Binder design review: an AlpA family transcriptional regulator

The site on this target, an AlpA family transcriptional regulator from Janthinobacterium sp. 64, posed a problem of mixed chemistry. Its alanine, leucine and isoleucine side chains lay among several arginines, a glutamate and small polar residues, so a binder had to cover nonpolar surface while accommodating charges that are costly to remove from water.

Target sequence, possibly a single domain: MSTMNEVQKFLRLAAVIEVTGRSRNTILRGAKDGSFPSPVHVSPRAIAWIPAEVAKWQKNASTRVKEEVRCQAMPRGVM

Starting 68-residue minibinder: SEEEDEQLVREIEEILEEPPETALRVFLKMMPEDISDMIRRGASPRRVRRILSRYMRVGRRILARLAA

Co-folded model of the target and the binder:
């Protein structure tokens, strides 16, 4: 039972779909336009995602939703 | 494109690397959306059938793992 504290299993597309709940098309489009983390090539024909980047994206998405709701509820006359 | 199809085939096969319950959930999400998107993009029936056939093979293997 080797601990891999510094080695993380890359996430293949199936795992990203499970973790995020997003469709394949949404994930790949987001990776192309920068709204989702870009994959890395684990071989010339295979891609995967770094788990820390997906986790960071999830935290940023949660924060952006909260901020957008607050902005809509509190108009800013001075800005 | 043919490169996109090859990538998709790899990703379909890689579903089997997930635990069976996860594999089924991902399969049920991926297959209908991928097939619908191919049809919407005007993919030929032959290309659609090829991809769908790969999905069916993987789906059978997921079910076999769940039955074990």
């Amino acid at each position: 039972m080797s601990t891999m504290n510094e080695v993380q299993k890359f996430l293949r597309l199936a795992a990203v779909i499970e973790v995020t709940g997003r469709s394949r098309n949404t994930i790949l489009r987001g990776a192309k336009d920068g709204s989702f983390p870009s994959p890395v090539h684990v071989s010339p024909r295979a891609i995967a995602w770094i788990p820390a980047e997906v986790a960071k994206w999830q935290k940023n998405a949660s924060t952006r939703v909260k901020e957008e709701v607050r902005c809509q509820a509190m108009p800013r006359g001075v800005m | 494109s043919e490169e996109e199809d090859e990538q998709l085939v790899r990703e379909i096969e890689e579903i089997l690397e997930e635990p069976p319950e996860t594999a089924l959930r991902v399969f049920l999400k991926m297959m209908p959306e991928d097939i619908s998107d191919m049809i919407r993009r005007g993919a030929s029936p032959r290309r659609v059938r090829r991809i769908l056939s790969r999905y069916m093979r993987v789906g059978r293997r997921i079910l076999a793992r769940l039955a074990a």

The binder met the site with its first two helices and the loop between them. Each variant was made from, and compared with, the best design at that point, called the incumbent. All structures and outcomes were computed predictions, and none was checked by experiment.

1. The R10F, E11Q and T22V variant, set against the starting design, was predicted to be a stronger binder. In helix 1, binder R10 had hydrogen-bonded to the backbone of target R45 while holding two positive charges close together. F10 lost that bond and lay against target R45 and A46. Binder Q11 stayed against target L13 and exchanged a salt bridge to target R24 for a hydrogen bond. In helix 2, V22 touched target E18 as threonine had, while binder K29 lost its bond to the backbone of target G21. Relief of charge repulsion may have helped, but no mutation was isolated. All three were carried forward.

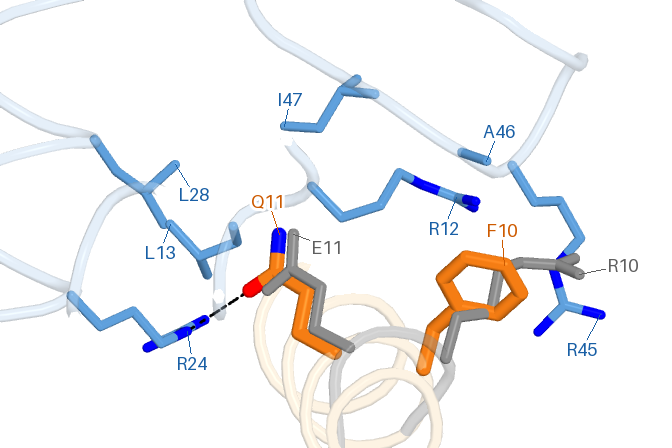
E11Q and R10F near target L13, R24, R45 and A46, with old side chains in gray, new ones in orange and target residues in blue. Dashes in these pictures mark polar contacts in a single prediction; some don't hold up in repeat predictions, and the text doesn't count them.

2. F10E with E18S left predicted binding basically where it was. Binder E10 kept contact with target A46 but not R45, forming no salt bridge despite its opposite charge. In the binder's loop, E18 had rested on target A15, whereas S18 only grazed target A14. Neither the ring nor the loop carboxylate seemed essential, although opposing effects could have cancelled. The incumbent stayed.

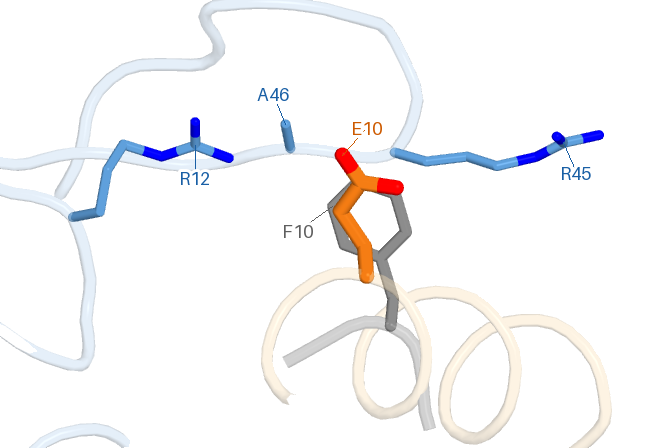
F10E beside target R12, R45 and A46.

3. When V9L and F10Y were introduced, the prediction was tighter binding. Binder position 9, in helix 1, had no consistent target contact as either valine or leucine. Y10 lay against target A46 without the R45 contact of F10, and binder E17 lost a salt bridge to target R12. These contacts did not explain the gain. Leucine generally suits a helix better than valine, and a tyrosine hydroxyl suits a partly exposed position, so either might have contributed. Both were kept.

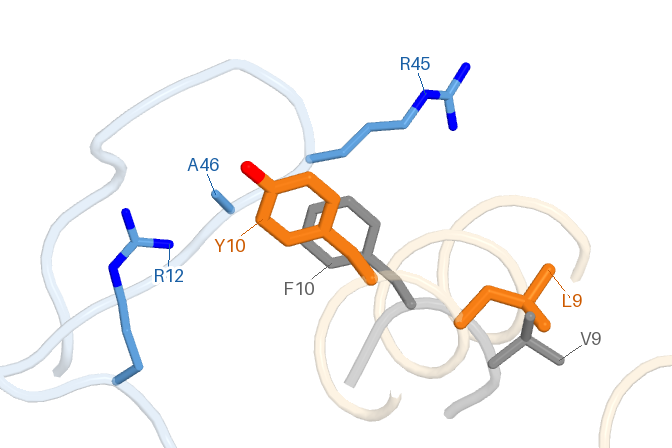
F10Y and V9L, with target R12, R45 and A46.

4. The V26N variant was modelled as a far weaker binder than the incumbent. In helix 2, V26 had sat against target A14 and I17. Asparagine retained only the A14 contact, and binder E18 came away from target A15. A polar amide probably paid to shed water on this nonpolar patch without gaining a hydrogen bond in return. Valine was retained.

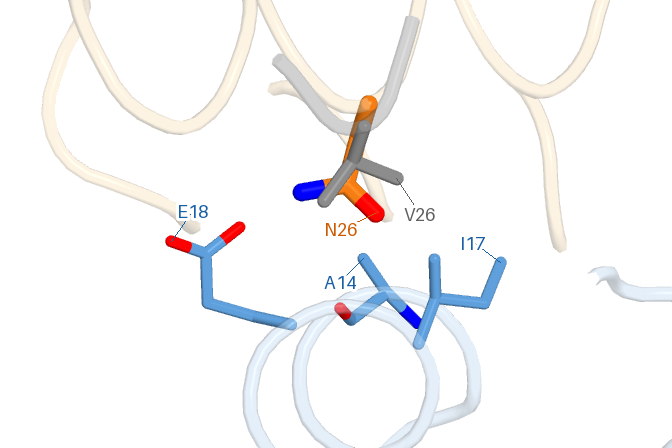
V26N with target A14, I17 and E18.

5. L24F pushed computed binding essentially nowhere. This helix 2 position made no lasting contact with the target before or after, which probably explained the tolerance for a larger ring. Binder R41 came near the similarly charged target R29 at no evident net cost. The mutation was not adopted.

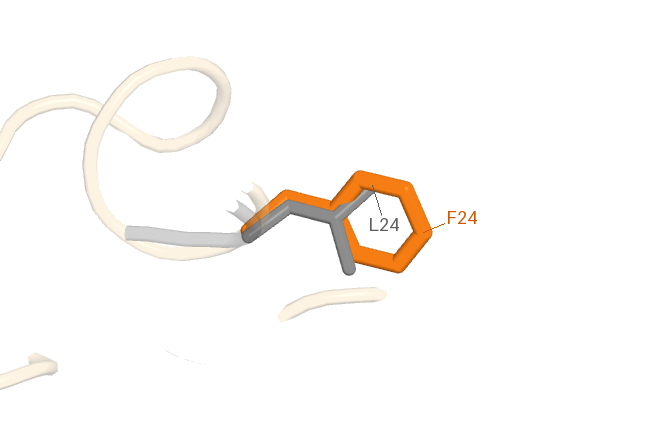
L24F, with no target residue near enough to be drawn.

6. With Y10L, E18Y and E33S introduced, predicted binding held steady. Binder L10 touched target R45 as well as A46, and Y18 moved the loop's contact from target A15 to A14. In helix 2, S33 replaced a hydrogen bond to target S23 with side-chain and backbone bonds to target N25, while binder M30 gained contact with target L13. The exchanges appeared to balance, and the incumbent stood.

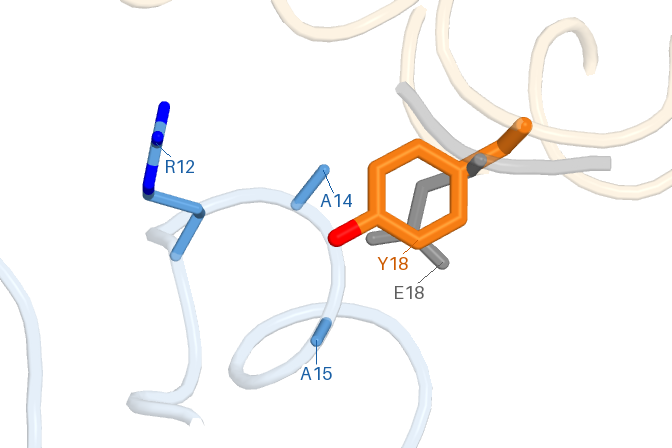
E18Y near target R12, A14 and A15.

7. The D34S variant, compared with the incumbent, was a stronger binder in the model. In helix 2, D34 had formed a salt bridge with target R24, whereas serine had no stable target contact. The neighboring binder E33, however, gained hydrogen bonds to the backbone of target R24 and N25 and settled against N25. Removing one of two adjacent carboxylates may have freed the other to make bonds worth more than the lost salt bridge. D34S was carried forward.

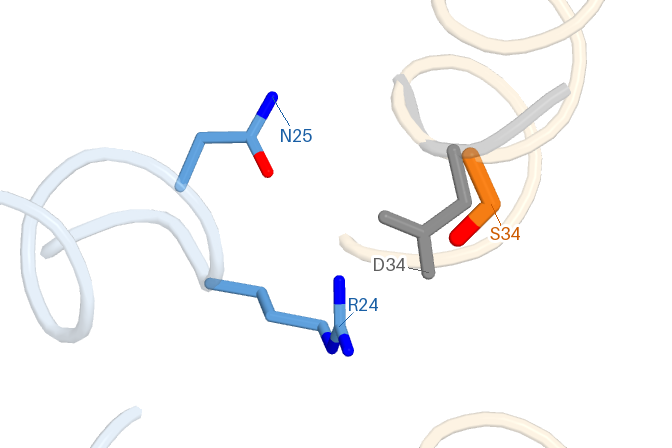
D34S beside target R24 and N25.

8. Q11F drove predicted binding sharply downward. Binder Q11 had both touched target L13 and hydrogen-bonded to target R24. Phenylalanine kept the L13 contact and reached target I47, and binder Y10 picked up target R45, but the hydrogen bond disappeared. The added nonpolar contact apparently could not make up for a bulky ring where the arginine had had a polar partner. Glutamine stayed.

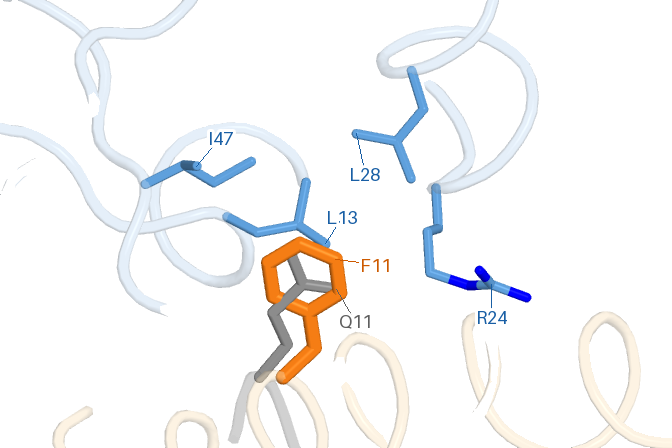
Q11F among target L13, R24, L28 and I47.

9. Introducing Q7W, L8Y and V26L gave much looser predicted binding. In the incumbent, binder Q7 had brushed target R24 and I47, L8 had leaned on target R24, and V26 had covered target A14 and I17. The variant could not be placed reliably, so its contacts were unknown. All three side chains grew, making crowding plausible, but the blame could not be assigned. None was kept.

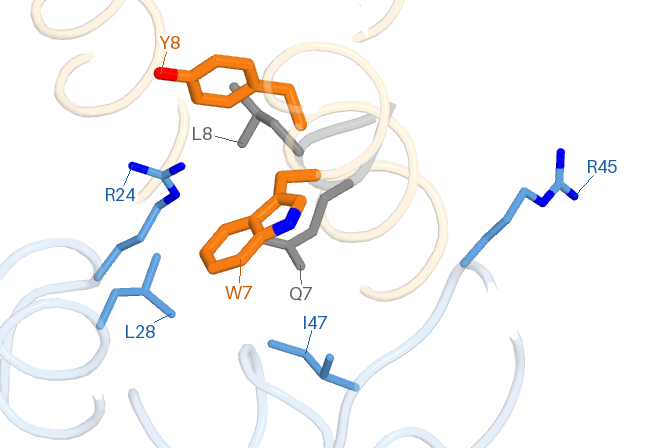
Q7W and L8Y, with target R24, L28, R45 and I47.

10. The E6L and M30R variant was expected to be a far weaker binder than the incumbent. Binder E6, in helix 1, had lain against target R45, and M30, in helix 2, against target I17. No trustworthy bound arrangement emerged. Arginine would have brought a charge onto a nonpolar spot in an already basic site, although losing the acid beside target R45 could also have mattered. Both mutations were dropped.

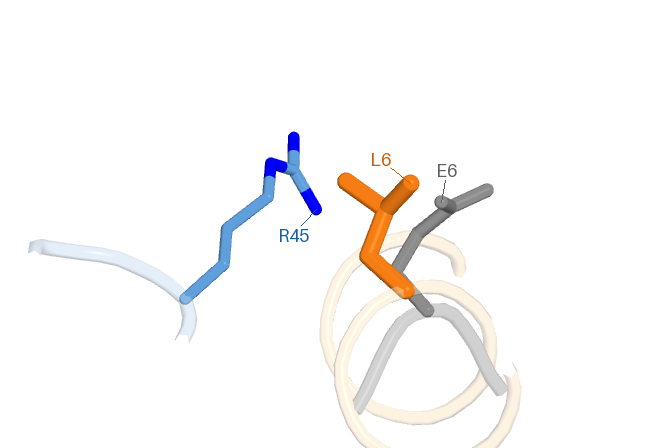
E6L near target R45, with the variant laid onto the earlier design's pose.

11. K29Q moved modelled binding in basically neither direction. In helix 2, K29 had hydrogen-bonded to the backbone of target G21, a contact present again in this incumbent, and lain along target R22. Glutamine rested on target I17 instead, apparently an even trade. Lysine remained.

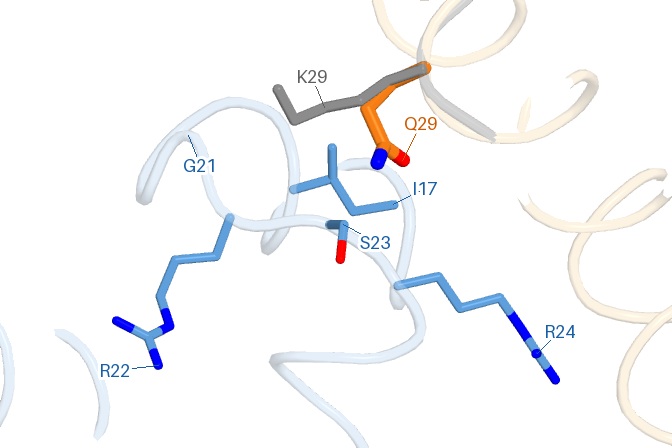
K29Q with target I17, G21 and R22.

12. When V22T restored the starting residue, the model showed steady binding. Both side chains touched target E18, and their similar branched shapes probably mattered more than the hydroxyl. This suggested that T22V had contributed little to the first variant, although the background had since changed. The incumbent kept valine.

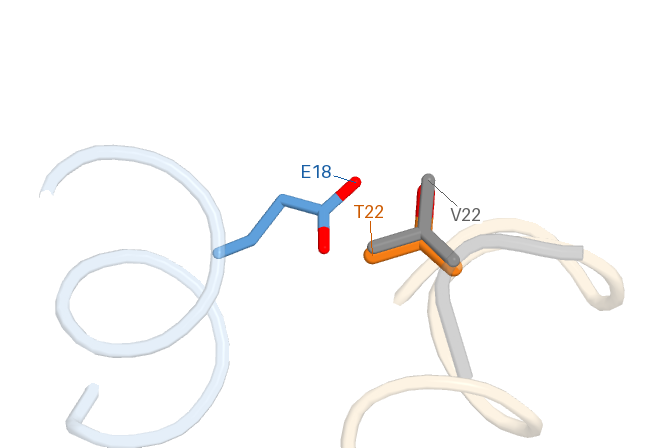
V22T beside target E18.

13. The V26L and E33N variant, set against the incumbent, was computed to be a much weaker binder. Binder L26 still touched target A14 and I17. N33 bonded to and lay against target N25, but lacked the glutamate's bonds to target S23 and to the backbone of R24 and N25. Binder Y10 and D37 gained contacts with target R45 and N25 respectively, while binder E18 left target A15. The lost bonds could have been costly, though serine had been tolerated at position 33 in variant 6, before that network formed. V26L also appeared in variant 9, hinting at a size limit, but was never isolated. Neither mutation was retained.

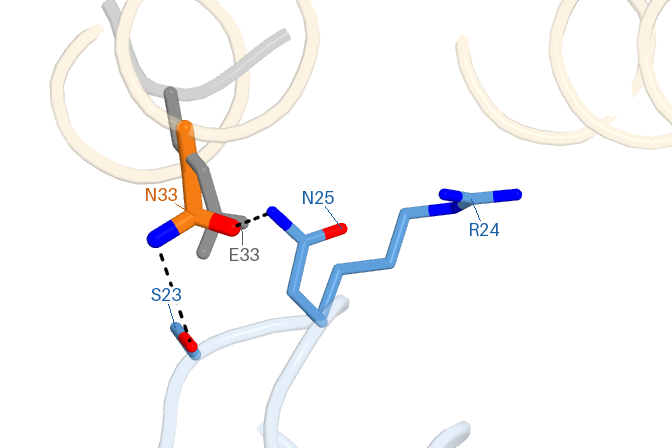
E33N with target S23, R24 and N25.

14. Y10R, R25Y and M30K together pushed predicted binding steeply downward. Binder Y10 had touched target A46, R25 in helix 2 had formed a salt bridge with target E18, and M30 had covered target I17. The variant's placement was too uncertain to read. Renewed repulsion near target R45, loss of the salt bridge and a charge against the isoleucine were all possible causes. The incumbent was unchanged.

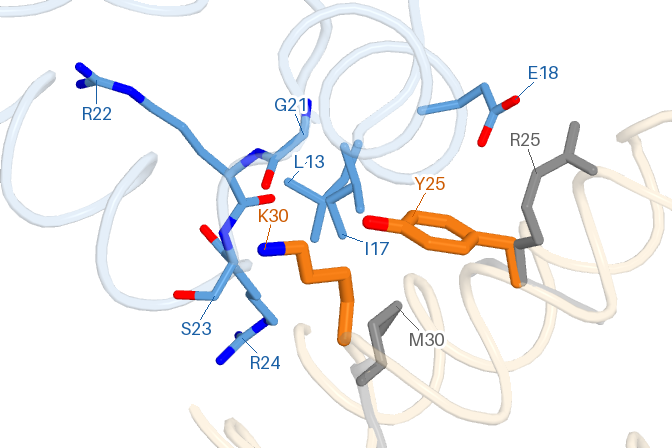
M30K and R25Y near target L13, I17 and E18, with the variant laid onto the earlier design's pose.

15. With E14K and I15L introduced in helix 1, the model showed far looser binding. Binder K14 still lay against target R12, but a salt bridge had become a pairing of like charges. Position 15 only skimmed target A14 with either side chain. Binder E17 gained a salt bridge to target R12, Y10 reached target R45, and binder E18 shifted from target A15 to A14, without making up the loss. Charge reversal was the likelier cause, though it was not tested alone. Both mutations were discarded.

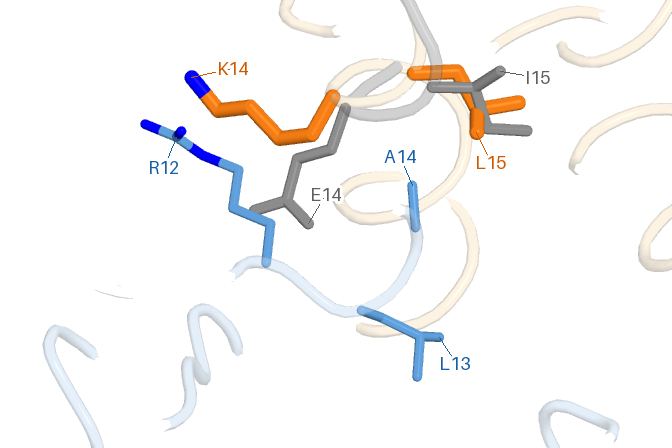
E14K and I15L beside target R12, L13 and A14.

16. The E18W and M30R variant was predicted to be a far weaker binder than the incumbent. Binder E18 had rested on target A15 and M30 on target I17, and no dependable complex was obtained for their replacements. Since the loop position had accepted serine and tyrosine, suspicion fell on M30R. Every variant with a positive charge at position 30 fared much worse, though always alongside other mutations. Neither change was kept.

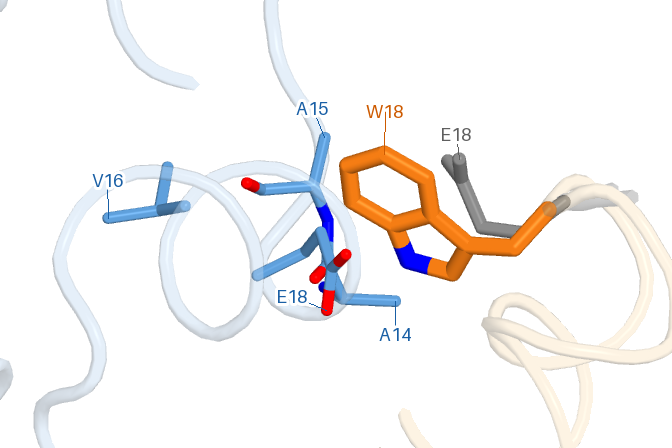
E18W near target A14, A15, V16 and E18, with the variant laid onto the earlier design's pose.

The best design overall was variant 7, which carried V9L, R10Y, E11Q, T22V and D34S relative to the start. It was predicted to bind far better than the starting design, and its interface was modelled with confidence.

Final sequence: SEEEDEQLLYQIEEILEEPPEVALRVFLKMMPESISDMIRRGASPRRVRRILSRYMRVGRRILARLAA

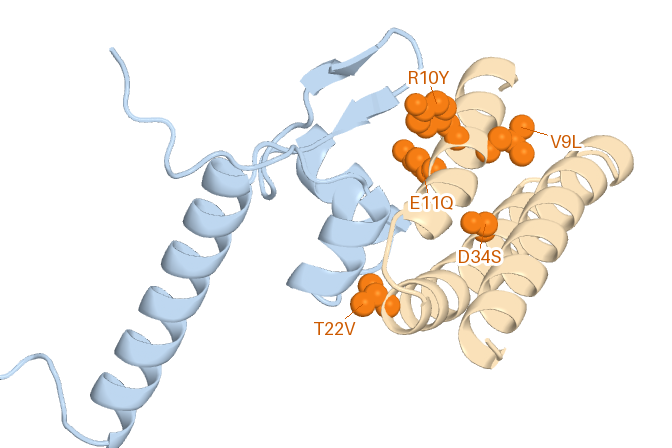
The whole final complex, with the target in pale blue, the binder in pale orange and side chains that differ from the start as orange spheres.

The predictions favored a nonpolar center, with a compact valine at binder position 26 over target A14 and I17, and methionine at 30 against I17. Around it they favored matched polar partners: glutamate at binder position 14 for target R12, glutamine at 11 for target L13 and R24, and glutamate at 33 for target S23, R24 and N25, with serine rather than aspartate at 34. The best design also paired binder R25 with target E18 and set Y10 on target A46. Binder positions 10, 18, 22, 24 and 29 allowed some variety, although arginine at 10 appeared only in poorer designs. The clearest things to avoid were a polar amide at binder position 26 and phenylalanine at 11. On the less direct evidence of combined mutations, the predictions also disfavored positive charge at 14 or 30 and extra bulk at 26.